# Substitutions in a minibinder against a Bacteroidia DUF4625 domain-containing protein

Target sequence: MKILKYALIVLFAVGMMSCGSSGGDDTDKEAPGVTIDTPTAKQVFVAEAIVNVSFTATDNVALESYVLSVKLTKSASVASVKVAPDVFVFDKSGSLSGKTQDVAFDMTLPGNPEKGEYTIEIKVTDASTEENVKLATRIFVVE

Starting minibinder, 63 residues: QYYYYYEDGIRYAQLDRIIDQIRRNPKGRVDVELDDAFDDDLLRRYFERNPEHRDLLLRALGQ

Structure prediction before any mutation:
Amino acid sequence: MKILKYALIVLFAVGMMSCGSSGGDDTDKEAPGVTIDTPTAKQVFVAEAIVNVSFTATDNVALESYVLSVKLTKSASVASVKVAPDVFVFDKSGSLSGKTQDVAFDMTLPGNPEKGEYTIEIKVTDASTEENVKLATRIFVVE
Amino acid sequence: QYYYYYEDGIRYAQLDRIIDQIRRNPKGRVDVELDDAFDDDLLRRYFERNPEHRDLLLRALGQ
């Protein structure tokens, strides 16, 4: 089986509301949307930096909640370190409502953070009976 | 200096958690969007180690 370029598409163009979907068999089977505005992909930060996190959640019917976590996913180790760094971890969750909601907050890196790539993972769940989910990720770098 | 920032095990664990989320929601849709740092070589190595996860994840990625 060969590598197939995933064509992770399209989407954003449609997320511009407005849709005159003449409903018919409209069972809510669409997953919600998530657009992560900040940090930008692989944005670089240093110790004690303030990392602004902002994203927009959307759903064709109604949003319900989000869960966000930040974990180190690729360490940048140097041969010998006299003082062990702090592995930064962050978790946040909250309710969402309506068809669109912006979420923004700051995280502050510690004075001696473990360097490397960190992944922000955001799970947005809609209010449908089936609880459709969007999982989105964003990487930032600590140097 | 060539310090490579590679910890495949940590990224594999993250992909395993995503698979768990897909399996916990069998009736609803789970769409997944991975940052570009999850490159094709990492995914290929993950699928070599976890062939049973391949179809689930590719479907969630829209492939």

The site lay mostly on the target's β-strands. The binder's first strand paired with target Val133, Leu135 and Thr137, while its first helix crossed target Thr73, Thr119 and Leu135. Residues belong to the binder unless labelled as the target's. Nothing was measured: all structures and binding outcomes were computed.

## Candidate 1

Glutamate in place of both Arg11 and Asp40 reduced predicted binding. Arg11 had formed a salt bridge with target Glu117, whereas Asp40 had no stable contact. The candidate could not be placed reliably, so repulsion at position 11 was only a plausible cause. The starting design remained the current lead.

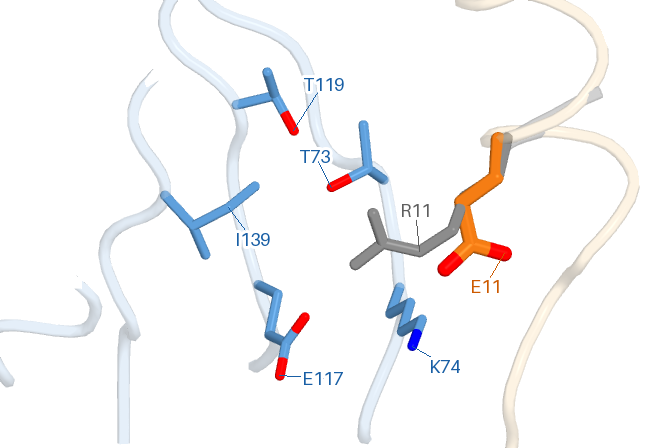
Glutamate (orange) in place of Arg11 (gray), with target Thr73 and Glu117 (blue). The close-ups each come from a single predicted structure, whose polar contacts are dashed; some don't hold up in repeat predictions, and the text doesn't count them.

## Candidate 2

Proline in place of Ile10 greatly improved predicted binding. Both residues rested against target Thr73, and Gln14 gained a hydrogen bond to target Glu121. These modest differences hardly explained the gain, though proline may have stiffened the start of the helix. This became the current lead.

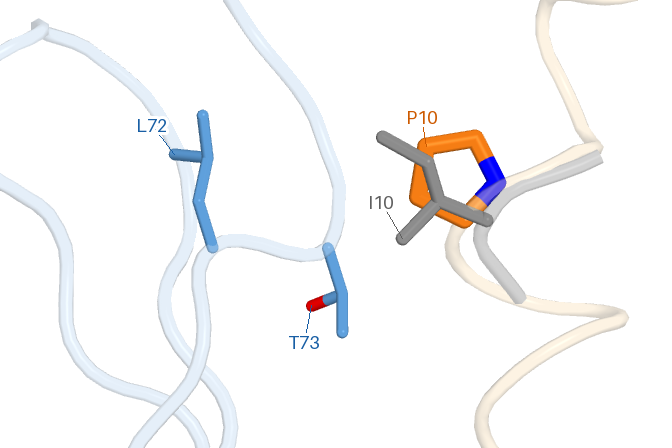
Proline in place of Ile10, with target Leu72 and Thr73.

## Candidate 3

With glutamate in place of Gln14 and alanine in place of Asp31, predicted binding was stronger. Ala31 kept the strand pairing and touched target Lys134. Glu14 traded the hydrogen bond to target Glu121 for a potentially repulsive approach. Neither substitution could be credited alone, and both were carried forward.

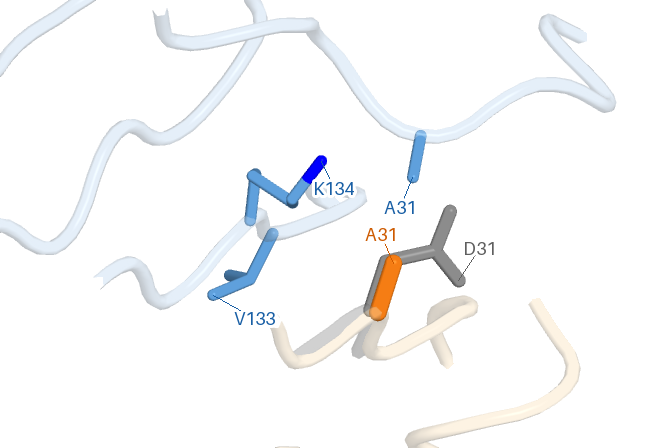
Alanine in place of Asp31, overlaid, with target Ala31, Val133 and Lys134.

## Candidate 4

Asparagine in place of Glu14, threonine in place of Leu34, tyrosine in place of Asp35 and phenylalanine in place of Gly62 made predicted binding much weaker. No dependable complex emerged. Removing Asp35's salt bridge to target Arg138 was one possible cause among several.

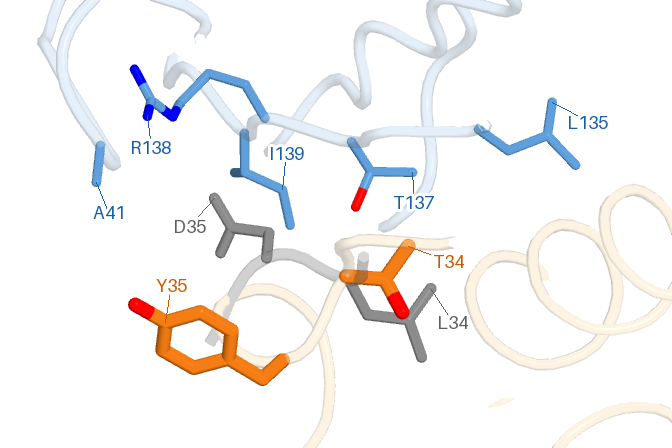
Tyr35 and Thr34 laid onto the earlier pose, with target Thr137, Arg138 and Ile139.

## Candidate 5

The candidate with glutamine in place of Pro10, glutamate in place of Arg29, and methionine in place of both Val30 and Ala37 ranked far lower. Arg29 had hydrogen-bonded to target Lys29, Asn132 and Val133. Glu29 held none of these, and the binder shifted, suggesting that this end of the strand had lost its anchor.

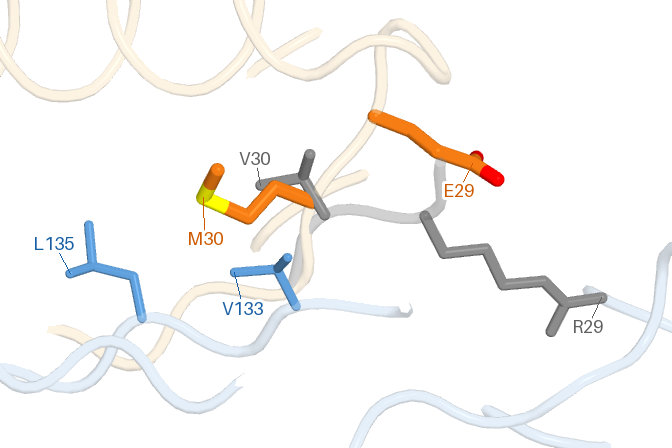
Glu29 and Met30 overlaid with the old binder, beside target Val133 and Leu135.

## Candidate 6

Proline in place of both Tyr2 and Asp36, glycine in place of Tyr6 and lysine in place of Arg29 improved predicted binding. Lys29 preserved arginine's charge and contacts, and Pro36 reached target Ala41. Arg11 now hydrogen-bonded to target Thr73 and touched target Ile139. All four substitutions entered the current lead, their separate contributions unresolved.

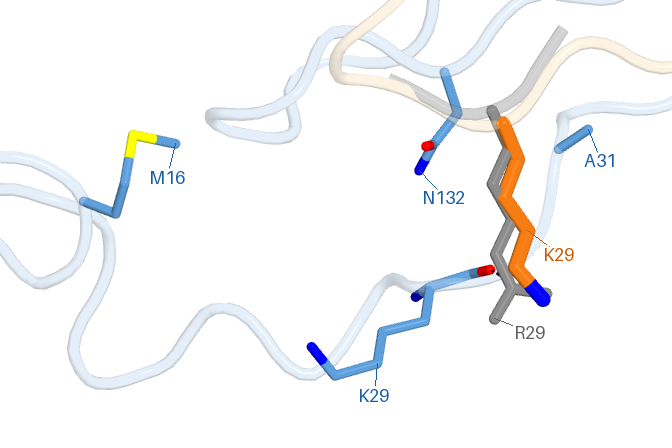
Lysine in place of binder Arg29, with target Lys29 and Asn132.

## Candidate 7

With isoleucine in place of both Pro10 and Leu34, arginine in place of Gln21 and tyrosine in place of Phe38, predicted binding was sharply reduced. The binder's position became uncertain. Undoing the favorable proline probably contributed, as might disturbing Gln21's hydrogen bond to target Glu121.

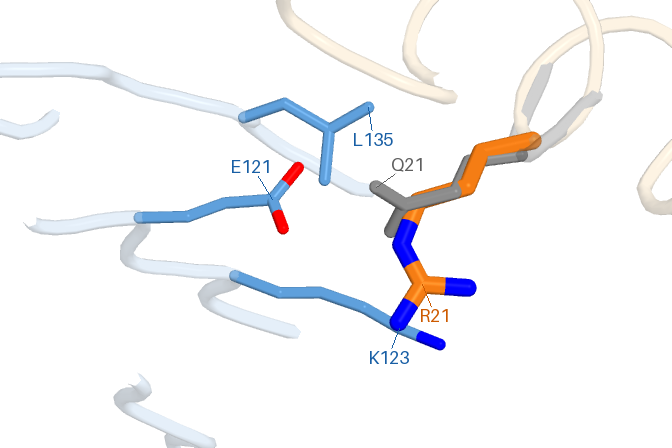
Arg21 laid onto the earlier pose, with target Glu121, Lys123 and Leu135.

## Candidate 8

Glycine in place of Glu7 and proline in place of Arg11 left predicted binding far weaker. The respective salt bridges to target Lys74 and Glu117 disappeared, and the binder moved. Proline could not supply arginine's reach or charge, and may also have distorted the helix.

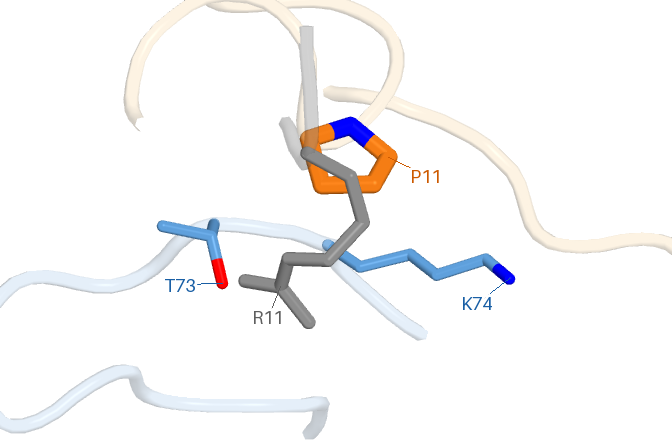
Proline in place of Arg11, overlaid, with target Thr73 and Lys74.

## Candidate 9

Carrying arginine in place of Gln21 and asparagine in place of Leu34, this candidate ranked much lower. It had no trustworthy placement. Arginine might fit poorly near target Lys123, but Leu34, which only grazed target Thr137, could have supported the binder's fold. Both candidates with Arg21 also changed Leu34, leaving the cause open.

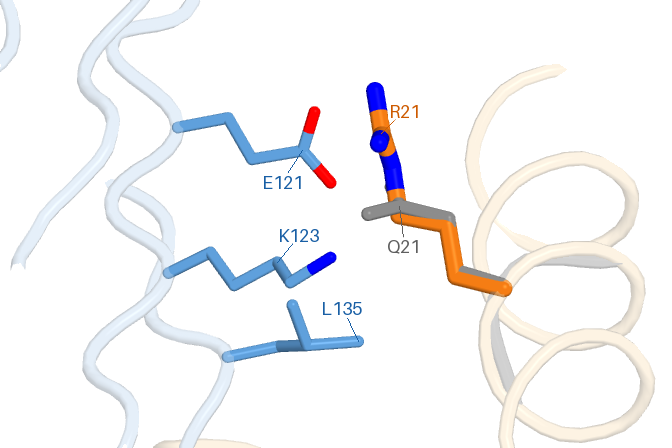
Arg21 superimposed on the earlier pose, with target Glu121, Lys123 and Leu135.

## Candidate 10

Phenylalanine in place of Arg11 and valine in place of Ala31 greatly reduced predicted binding. Val31 maintained the strand pairing. Phe11 lay against target Thr73 but could not form the salt bridge to target Glu117, and the shifted binder also lost Glu7's bridge to target Lys74. Missing charge pairs seemed the likelier cause.

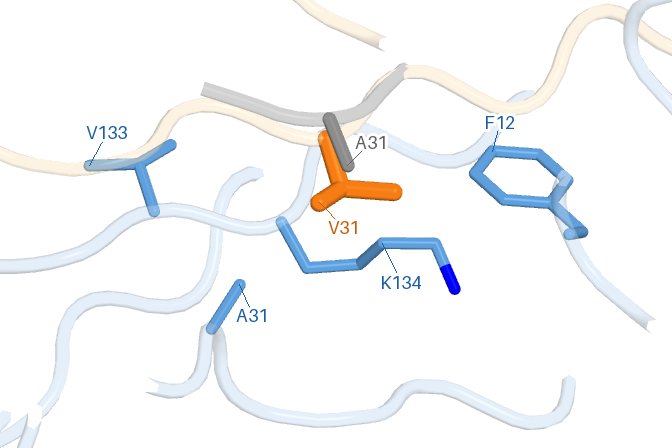
Valine in place of binder Ala31, overlaid, with target Ala31, Val133 and Lys134.

## Candidate 11

With arginine in place of Glu7 and isoleucine in place of Glu14, predicted binding was weaker. Arg7 set a positive charge beside target Lys74, where a salt bridge had been. Ile14 still covered target Thr73 and Thr119, but its hydrocarbon side chain could not keep the hydrogen bonds that Glu14 made to them in the current lead.

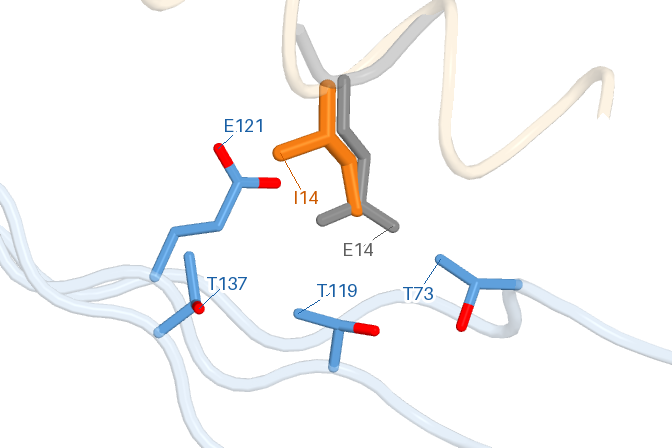
Isoleucine in place of Glu14, overlaid, with target Thr73, Thr119 and Glu121.

## Candidate 12

Tryptophan in place of Ala31 and methionine in place of Glu33 gave much weaker predicted binding. The strand stayed paired, and the new side chains reached target Ala31 and Ala136. That packing apparently did not offset losing Glu33's salt bridge to target Lys134 and some of binder Lys29's contacts.

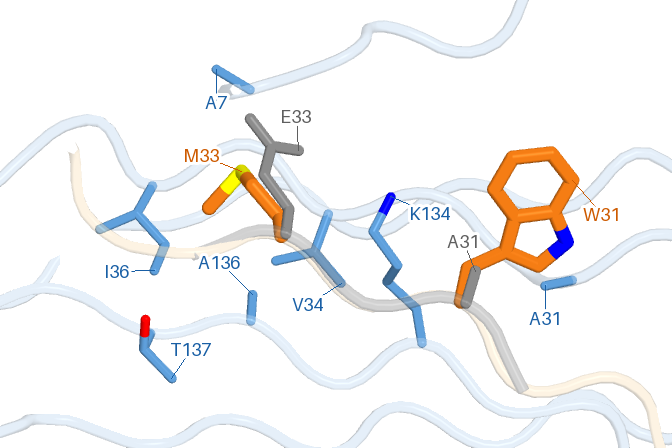
The Trp31 and Met33 substitutions, with target Ala31, Lys134 and Ala136.

## Candidate 13

With valine in place of Ile18, proline in place of Gly28, leucine in place of Glu33 and methionine in place of Leu34, the candidate ranked far lower. The modelled complex was too uncertain to interpret. Leu33 removed the charge facing target Lys134, while the other substitutions, at positions that had only brushed the target, might have altered the fold.

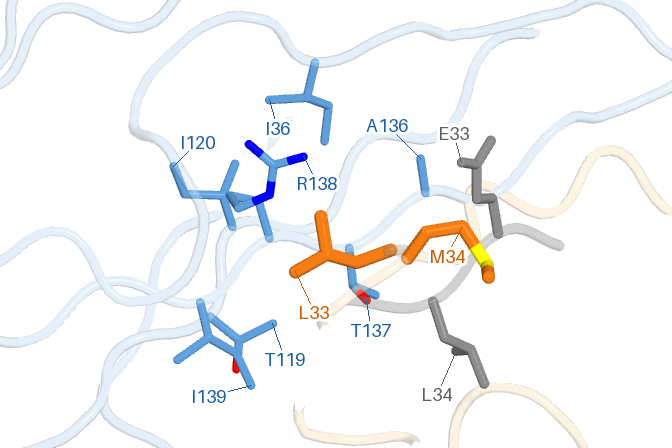
Leu33 and Met34 laid onto the earlier pose, with target Ala136, Thr137 and Arg138.

## Candidate 14

Asparagine in place of both Glu14 and Gln21 strongly reduced predicted binding. Both side chains became shorter and switched hydrogen-bond partners: position 14 from target Thr73 and Thr119 to target Glu121, and position 21 from target Glu121 to target Lys123. Polarity without the original reach appeared insufficient.

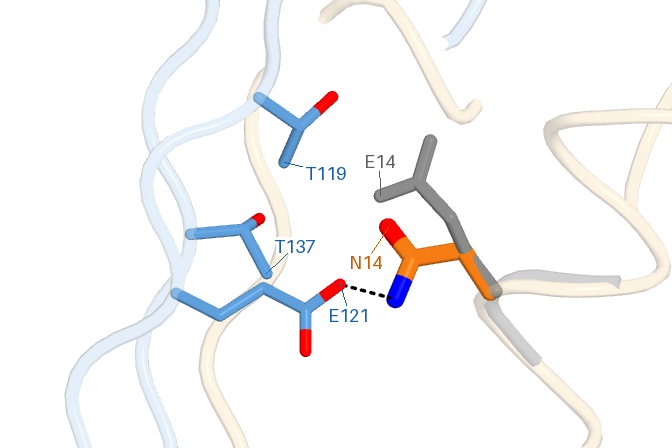
Asparagine in place of Glu14, overlaid, with target Thr119 and Glu121.

## Candidate 15

Tyrosine in place of Arg17, threonine in place of Ile18, isoleucine in place of Gln21 and valine in place of Ala37 made predicted binding far weaker. All four new residues touched the target, and a like-charge approach to target Lys71 disappeared. Losing the hydrogen bonds from Gln21 to target Glu121 and from Arg11 to target Thr73 may have outweighed this.

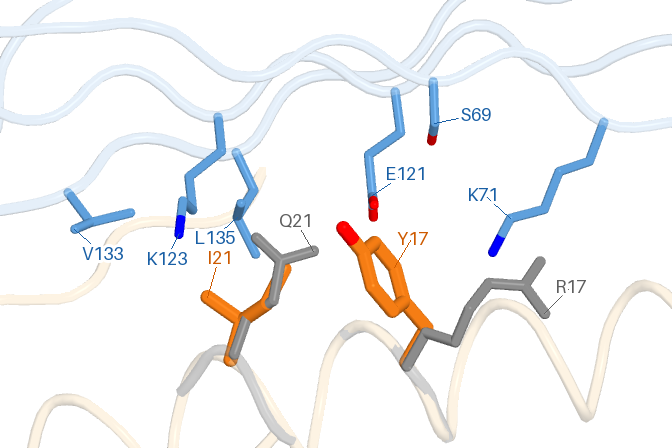
Ile21 and Tyr17 overlaid with the old binder, beside target Lys71, Glu121 and Leu135.

## Candidate 16

With aspartate in place of Glu33, predicted binding was greatly reduced. Charge and strand pairing survived, but the salt bridge to target Lys134 did not, and Arg11 and Glu14 also lost hydrogen bonds. This lone substitution suggested that glutamate's extra methylene was needed to reach the lysine.

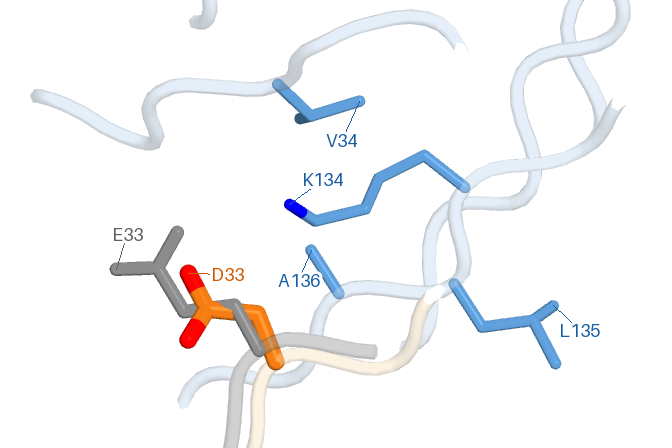
Aspartate in place of Glu33, with target Lys134, Leu135 and Ala136.

## The final design and what the target wants

Candidate 6 was best overall and ranked far above the start, carrying Pro2, Gly6, Pro10, Glu14, Lys29, Ala31 and Pro36.

Final sequence: QPYYYGEDGPRYAELDRIIDQIRRNPKGKVAVELDPAFDDDLLRRYFERNPEHRDLLLRALGQ

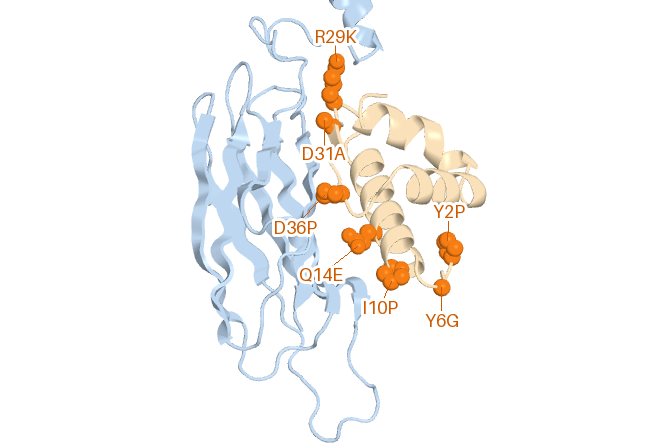
The final complex, with the target pale blue, the binder pale orange and side chains differing from the start as orange spheres.

The predictions favored a strand paired along target Val133 to Thr137, with glutamate at position 33 reaching target Lys134. The best design flanked it with a long basic residue at 29, alanine at 31, valines at 30 and 32 against target Leu135, and aspartate at 35 facing target Arg138.

In and near the helix, they favored proline at 10, the only substitution shown to help alone. Less directly, they supported an acid at 7 for target Lys74, arginine at 11 for target Glu117, and long polar side chains at 14 and 21 for target Thr73, Thr119 and Glu121. They argued against reversing these charges, shortening these side chains, or exchanging their polar contacts for hydrophobic packing.